User: What surface of thymidylate kinase does this nanobody cover?

Target: MITGRRYAALDGHDGCGKSTLAQAVAERVGAQVLKPYPDSLGDHIAWLWGGERFAEADALARSSIERVLEKSDPARPVLFDRCWSTMFTVLPESYWQAWYPLCPTVLCHADTKVVMDRLAERGEDPGDFEEHEYYQRLYRSHAALSPDTLLLDTSERPFEACVTDIVEFLSW

Starting nanobody: QLQLVESGGGLVQAGGSLRLSCTASGSGYSMGWFRQGPGKEREFVAVILEDDGSTYYVDSVKGRFTISRDNAKNTLYLQMNSLKSEDTAVYYCAARNPSRLFRFYWGKGTRVTVSS

Computed backbone of the complex, before any changes:
């Protein structure tokens, strides 16, 4: 647990607008955005998950969170771009206890068609509709794990309204 | 759409060697091998990470199997030496885009049979 620092997370499935929202919110409230699972480490975690090496995936993720915090400015609040909810999509429930207490979290979601359109606009493979539906539902189910969770639909809500919702939720 | 085409499987005697290949239709993917033995679930075999080329292997194949990649050809290799009957499986090439968490692309597989 981070002693004496305000911290929260934006989490959710690919294509929901998390990273852009995190930056805008952080500018508004004077926070710093930390990414515990950058591409190379997220890739490593995914391969460990694919090999059912869950203990190693858990340790790697938790170690990275500690590392990004150590390198951060201790005087500023922290907004994680992905945190516990991402890892709960890959870790069996027997590993979840060690992640408690869960930080305040905004779970971003969007209509699957919107997600696929956003990925295509970036020149990425839009992927499989059923896979997106699965992960969108999985992330949203994590809201039941903590009362300090805001479900945020980014499909058609104006960007600035989403930023305002998050800022109000944080109460920083 | 990424396509993965495996080749190199076949029948080999215990103690023998085989080299599997997998050609990807695009670049920028991390790539690895899984296998599924008779009556078993699919299991991880080896990976070579996209960013720094680090490799790691399931313990049962360490020292016998070597994963490598030719980036110019978008081709992944698995050199399998000192083969044992327990290595009999369908071997699947797998790939993922490091920017997309947890999404794997799979080949159709190539069969390896190790006879006594």
């Amino acid at each position: 647990m981070i002693t004496g620092r305000r911290y929260a997370a934006l989490d959710g499935h690919d294509g929901c607008g998390k990273s852009t929202l995190a930056q805008a919110v952080a500018e508004r409230v004077g926070a710093q955005v930390l990414k515990p699972y950058p591409d190379s480490l997220g890739d490593h975690i995914a391969w460990l998950w694919g090999g059912e090496r869950f203990a190693e995936a858990d340790a790697l993720a938790r170690s990275s969170i500690e590392r990004v915090l150590e390198k951060s400015d201790p005087a500023r609040p922290v907004l994680f771009d992905r945190c516990w909810s991402t890892m709960f999509t890959v870790l069996p429930e027997s590993y979840w206890q060690a992640w408690y207490p869960l930080c305040p979290t905004v779970l971003c979601h969007a209509d699957t068609k919107v997600v696929m359109d956003r990925l295509a606009e970036r020149g990425e493979d839009p992927g499989d509709f059923e896979e997106h539906e699965y992960y969108q539902r999985l992330y949203r189910s994590h809201a039941a794990l903590s009362p300090d969770t805001l479900l945020l639909d980014t499909s058609e809500r104006p960007f600035e309204a989403c930023v305002t919702d998050i800022v109000e939720f944080l109460s920083w | 759409q990424l396509q993965l085409v495996e080749s190199g499987g076949g029948l080999v005697q215990a103690g023998g060697s085989l080299r599997l290949s997998c050609t990807a239709s695009g670049s920028g993917y991390s790539m690895g091998w899984f296998r599924q033995g008779p009556g078993k679930e699919r299991e991880f075999v080896a990976v070579i990470l996209e960013d720094d080329g680090s490799t790691y292997y399931v313990d049962s194949v360490k020292g016998r199997f070597t994963i490598s990649r030719d980036n110019a050809k978008n081709t992944l290799y698995l050199q399998m030496n000192s083969l044992k009957s327990e290595d009999t499986a369908v071997y699947y090439c797998a790939a993922r885009n490091p920017s997309r968490l947890f999404r794997f692309y799979w080949g159709k597989g190539t069969r390896v049979t190790v006879s006594s």

Reply: It covers the target helix running from Asp39 to Gly51, neighboring helices, and an acidic stretch around Asp125 and Glu131. All structures and outcomes here are computed, by predicting each complex and assessing its interface, rather than measured. Numbering is sequential along each chain, not by an antibody scheme.

User: What do the binder edits G32D and D51Y do?

Reply: Gly32 grazes target Trp47, and Asp51 hydrogen-bonds to target Ser40. The mutant ranks far worse, so the starting design remains the parent, the best so far. No reliable pose emerges. Either larger side chain might crowd the helix.

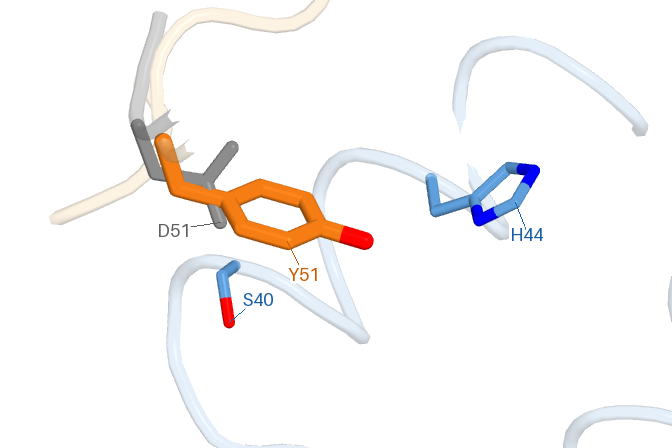
D51Y is overlaid on the parent's pose near target Ser40 and His44, with the old side chain gray, the new orange and target residues blue. Here and below, any dashes link polar atoms that lie close in one sampled model; the discussion ignores those that don't recur across predictions.

User: What about L49Y?

Reply: Leu49 rests against target His44 and Trp47. The edit is predicted to be advantageous and is carried forward. Tyr49 keeps both contacts and reaches target Asp43, so its ring probably covers the helix more fully. Nearby, binder Tyr56 gains a hydrogen bond to target Arg53, while binder Asp51 loses its bond to Ser40.

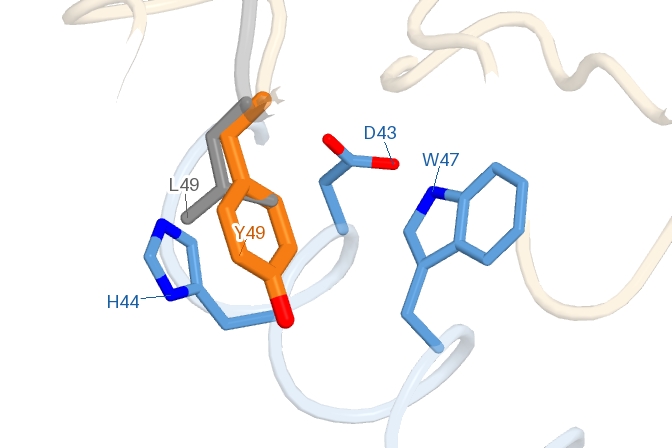
L49Y is shown with target Asp43, His44 and Trp47.

User: And R100L?

Reply: Arg100 forms a salt bridge with target Asp14, touches Leu119 and hydrogen-bonds to the Asp125 backbone. The edit is predicted to be tolerated, ranking about level, and the parent stays. Leu100 lies against target Asp14 and Glu124. New hydrogen bonds from binder positions 101 and 103 may offset the lost polar contacts.

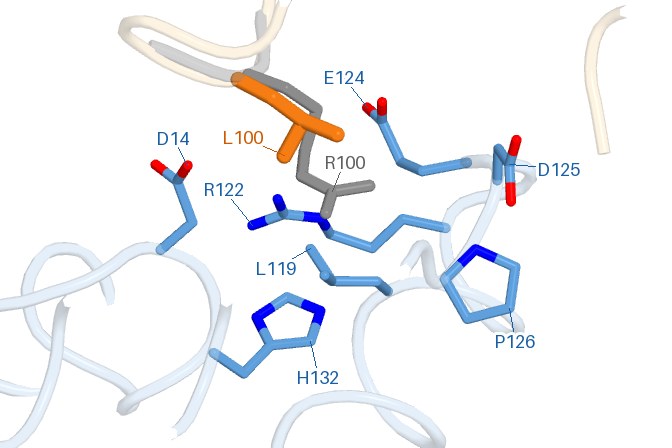
R100L is shown with target Asp14, Leu119, Glu124 and Asp125.

User: How do S30G and R103K fare?

Reply: Ser30 hydrogen-bonds to target Asp43 and Trp47, and Arg103 pairs with target Glu131. This mutant ranks worse and is dropped. Lys103 preserves the salt bridge, whereas Gly30 only brushes Trp47, making the missing serine hydroxyl the likelier cause.

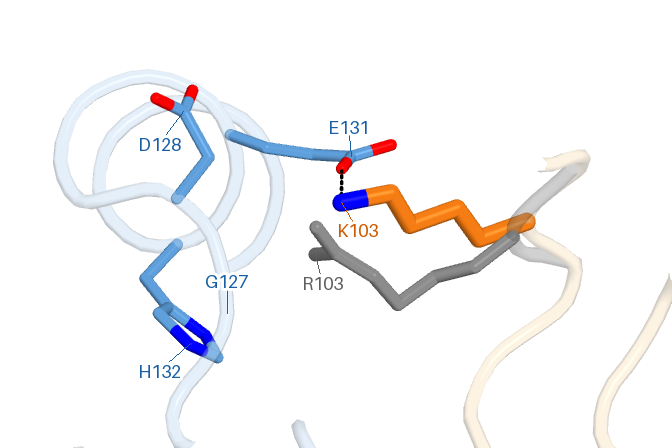
R103K is shown with target Asp128, Glu131 and His132.

User: What happens with M31Y and F104M?

Reply: Met31 hardly reaches target Trp47, while Phe104 lies across target Ala46, Trp47, Trp49 and Gly50. The pair is expected to hurt badly and is not kept. Tyr31 stays peripheral, and Met104 retains only Trp47. Losing the broad ring plausibly matters, though neither edit is isolated.

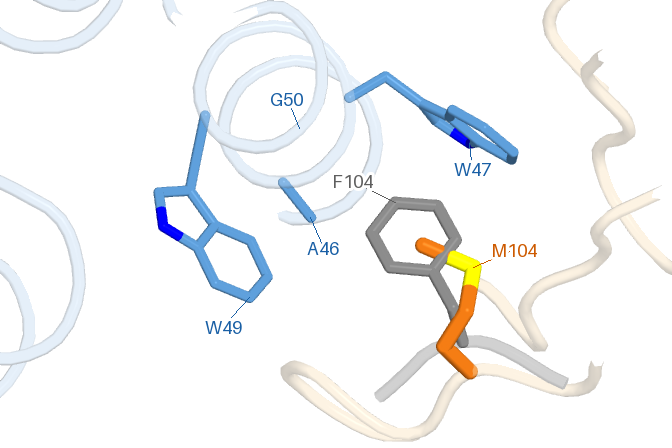
F104M is shown with target Ala46, Trp47, Trp49 and Gly50.

User: And L101M with F102W?

Reply: Leu101 touches target Gly42 and Arg82. Phe102 sits among target Ile45, Ala46, Trp49, Thr86 and Val90. The mutant ranks better and becomes the parent. Met101 contacts target Tyr37, Arg82 and Thr86, and its backbone bonds to Asp14. Trp102 keeps the old ring's neighbors, adding target Met87, Tyr135 and a hydrogen bond to Thr89. Together they seem to fill this largely hydrophobic pocket better, with the indole also supplying a hydrogen-bond donor.

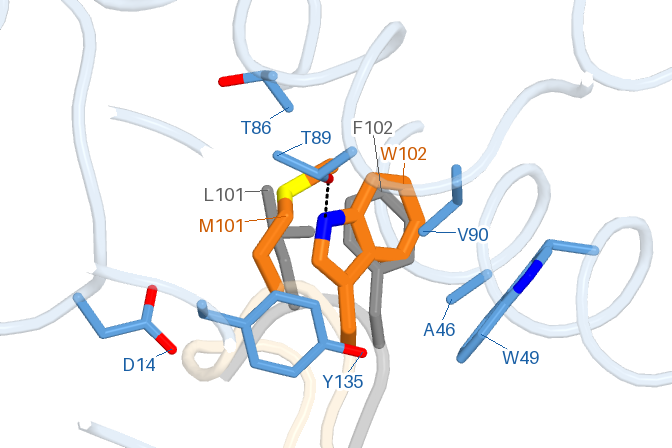
F102W and L101M are shown with target Asp14, Trp49, Thr86, Thr89 and Tyr135.

User: What about P98E and R100E?

Reply: Pro98 rests on target Asp39 and Asp43, and Arg100 still pairs with target Asp14. The combination is predicted to be damaging, so the parent stays. Glu98 lands near target Asp39 and Glu100 near target Glu124, with the salt bridge gone. Since leucine is tolerated at 100, repulsion is a likelier explanation than losing arginine alone.

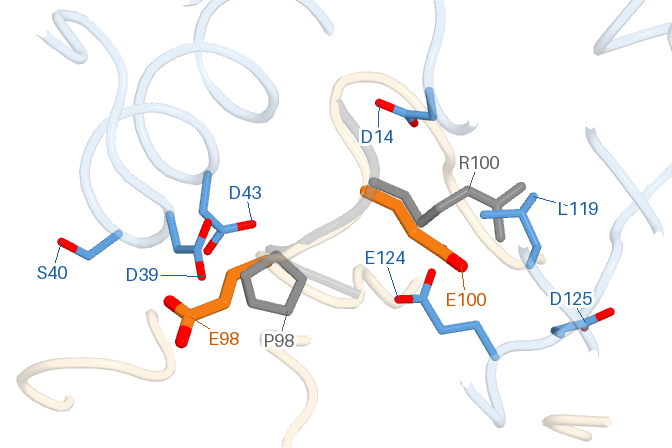
R100E and P98E are shown with target Asp14, Asp39, Asp43 and Glu124.

User: And D52N with S99T?

Reply: Asp52 skims target His44, and Ser99 hydrogen-bonds to target Glu124. The ranking is essentially unchanged, and neither edit is adopted. Asn52 has no consistent contact, and Thr99 only grazes target Asp39 and Glu124, suggesting that the serine's bond contributes little.

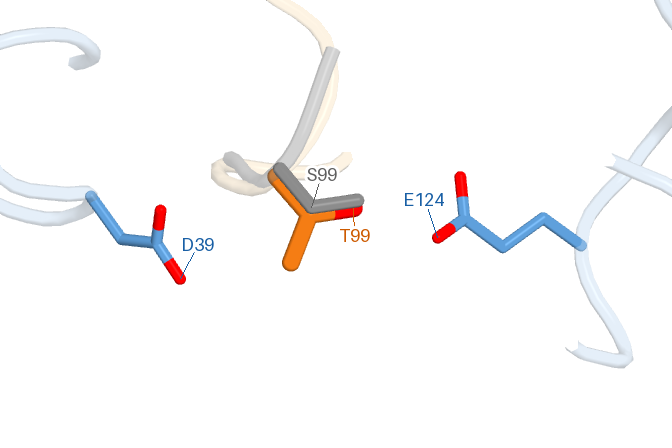
S99T is shown with target Asp39 and Glu124.

User: How about M101I and W102F?

Reply: Met101 and Trp102 occupy the pocket around target Thr86, bonding to Asp14 and Thr89 respectively. These edits are expected to hurt and are discarded. Ile101 touches only target Arg82, while Phe102 gives up target Met87, Thr89 and Tyr135. This again suggests that a fuller pocket is favored.

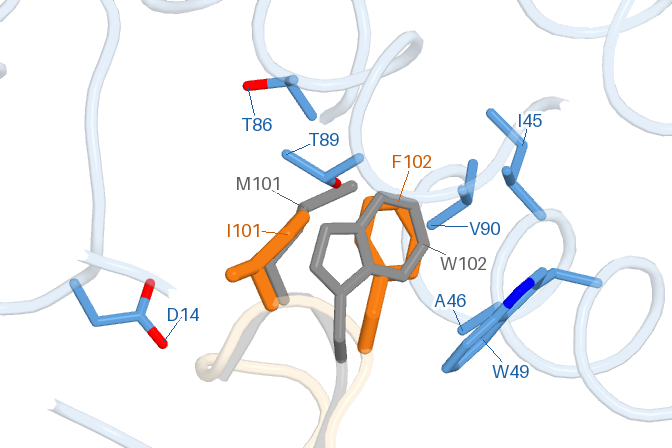
W102F and M101I are shown with target Asp14, Trp49, Thr86 and Thr89.

User: What do Y56D and R103T do?

Reply: Tyr56 hydrogen-bonds to target Arg53, and Arg103 now forms salt bridges with target Asp125, Asp128 and Glu131. The mutant ranks far better and is the new parent. Asp56 makes a salt bridge with Arg53, Thr103 hydrogen-bonds to Glu131, and binder Arg100 gains a bridge to target Glu124. The new charge pairs may outweigh those lost, but the credit cannot be divided between the edits.

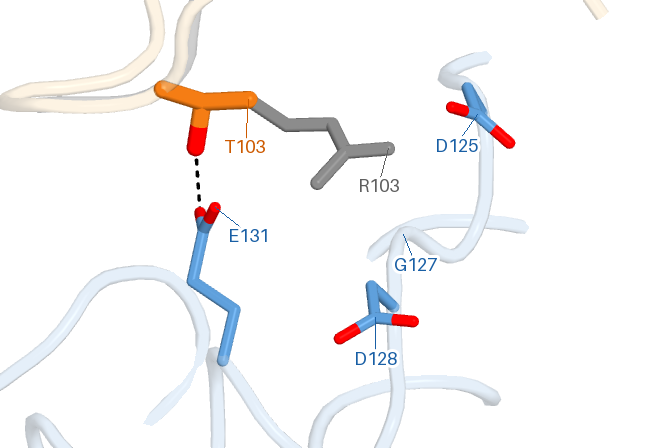
R103T is shown with target Asp125, Asp128 and Glu131.

User: What about G32D alone?

Reply: Gly32 still makes only glancing contact with target Trp47. The edit is predicted to be severely damaging and is rejected. Without a dependable pose the reason is uncertain, but there may be no room for a charged side chain beside that ring. This edit could also account for the earlier result with D51Y.

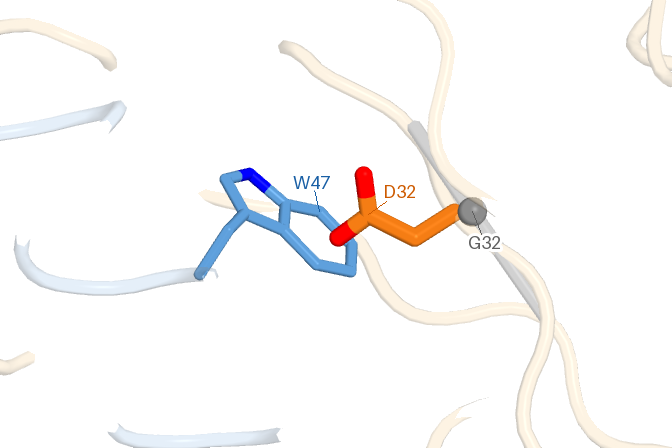
G32D is overlaid on the parent's pose beside target Trp47.

User: And S30I with F104D?

Reply: Ser30 bonds to target Asp43 and Trp47, and Phe104 covers target Trp47, Trp49 and Gly50. The mutant ranks far worse, leaving the parent in place. Its placement on the target is unresolved. Removing the hydroxyl or pressing a charge against aromatic rings could each be responsible.

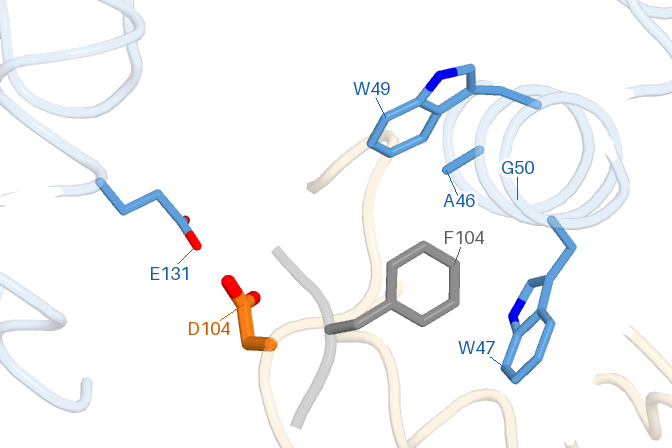
F104D is overlaid on the parent's pose near target Trp47, Trp49 and Gly50.

User: How do D51I and T103F compare?

Reply: Asp51 touches target Ser40 and now hydrogen-bonds to His44, while Thr103 bonds to target Glu131. The pair ranks worse and is set aside. Ile51 still meets Ser40, and Phe103 lies against target Gly127 and Glu131. Both hydrogen bonds vanish, so at least one site probably prefers a polar group.

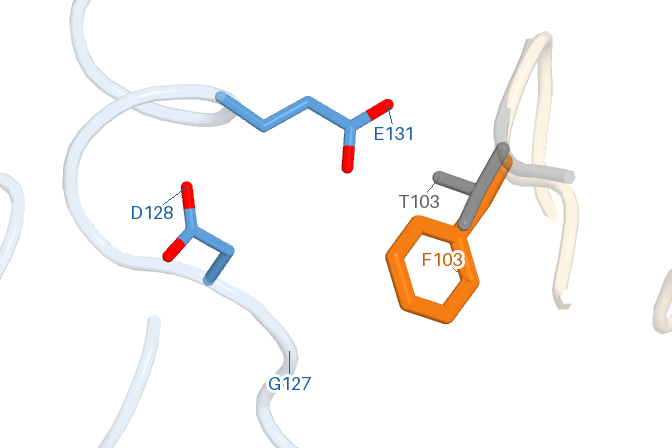
T103F is shown with target Gly127, Asp128 and Glu131.

User: What about D56E and W102M?

Reply: Asp56 pairs with target Arg53, and Trp102 fills the pocket beside target Thr89. The edits are predicted to be damaging and are not retained. Glu56 keeps the salt bridge, but Met102 loses target Ile45, Thr86, Met87 and Thr89, pointing to the emptier pocket as the probable cost.

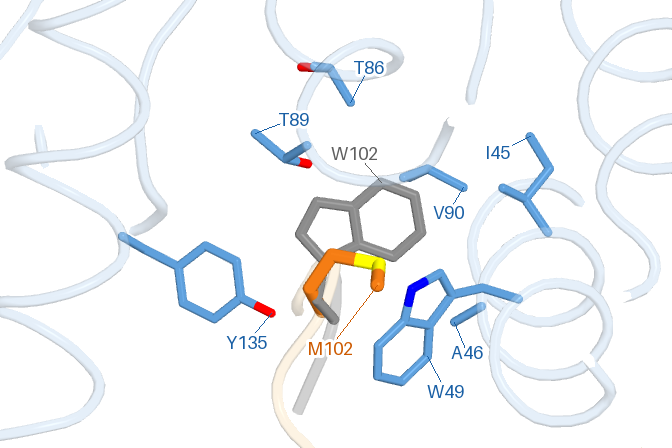
W102M is shown with target Ile45, Trp49, Thr89 and Tyr135.

User: And Y49T with F104L?

Reply: Binder Tyr49 touches target His44 and Trp47, and Phe104 spans target Trp47, Trp49 and Gly50. This pair is expected to hurt greatly, so the parent stands. Thr49 meets only target Ser40, Leu104 trades Gly50 for target Ala46, and binder Ser30 loses Trp47. The smaller side chains probably enclose the helix less well.

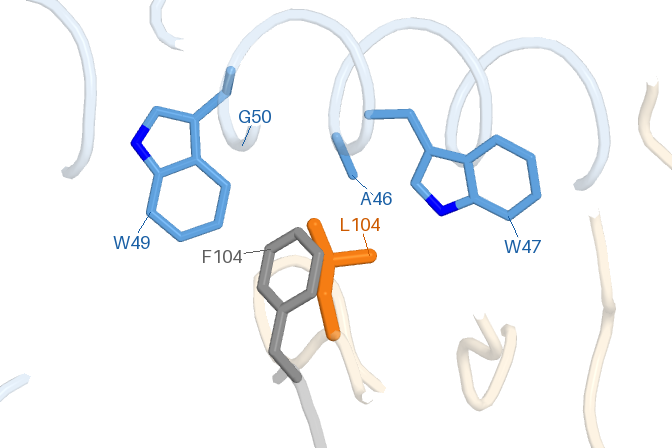
F104L is shown with target Ala46, Trp47, Trp49 and Gly50.

User: What does R96P do?

Reply: Arg96 forms a salt bridge with target Asp43 and lies along Ala46 and Trp47. The mutant ranks far worse and is dropped. Pro96 keeps the packing but loses the bridge, and binder Ser30 and Ala94 lose Trp47. The missing charge and proline's backbone constraints may both contribute.

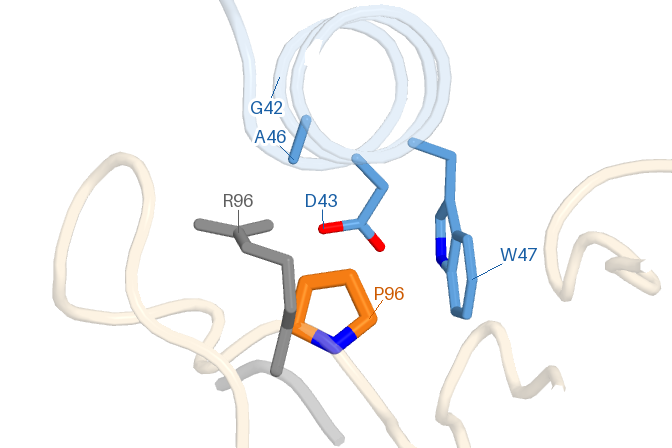
R96P is shown with target Asp43, Ala46 and Trp47.

User: Which design is best overall?

Reply: The one carrying L49Y, Y56D, L101M, F102W and R103T. It ranks far better than the start, and its interface is confidently predicted.

Final nanobody: QLQLVESGGGLVQAGGSLRLSCTASGSGYSMGWFRQGPGKEREFVAVIYEDDGSTDYVDSVKGRFTISRDNAKNTLYLQMNSLKSEDTAVYYCAARNPSRMWTFYWGKGTRVTVSS

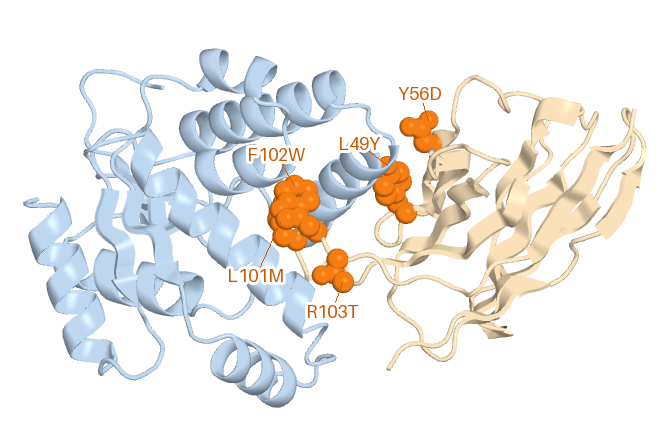
The final complex shows the target in pale blue and the binder in pale orange, with changed side chains as orange spheres.

User: What does this target want from a binder?

Reply: The predictions favor surrounding target Trp47 with the binder's aromatic Tyr49 and Phe104, hydrogen-bonding Ser30 and tiny Gly32. They favor flexible Met101 with bulky Trp102 in the adjacent pocket. Among polar contacts, they favor binder Arg96 opposite target Asp43, and the combination of binder Asp56 and Thr103 facing target Arg53 and Glu131. Binder positions 52, 99 and 100 appear more forgiving.

They disfavor aspartate at binder position 32 and proline at 96. Judging from paired edits, they also disfavor shrinking the aromatic side chains, making both 51 and 103 hydrophobic, and putting acids at 98 and 100 beside the target's own.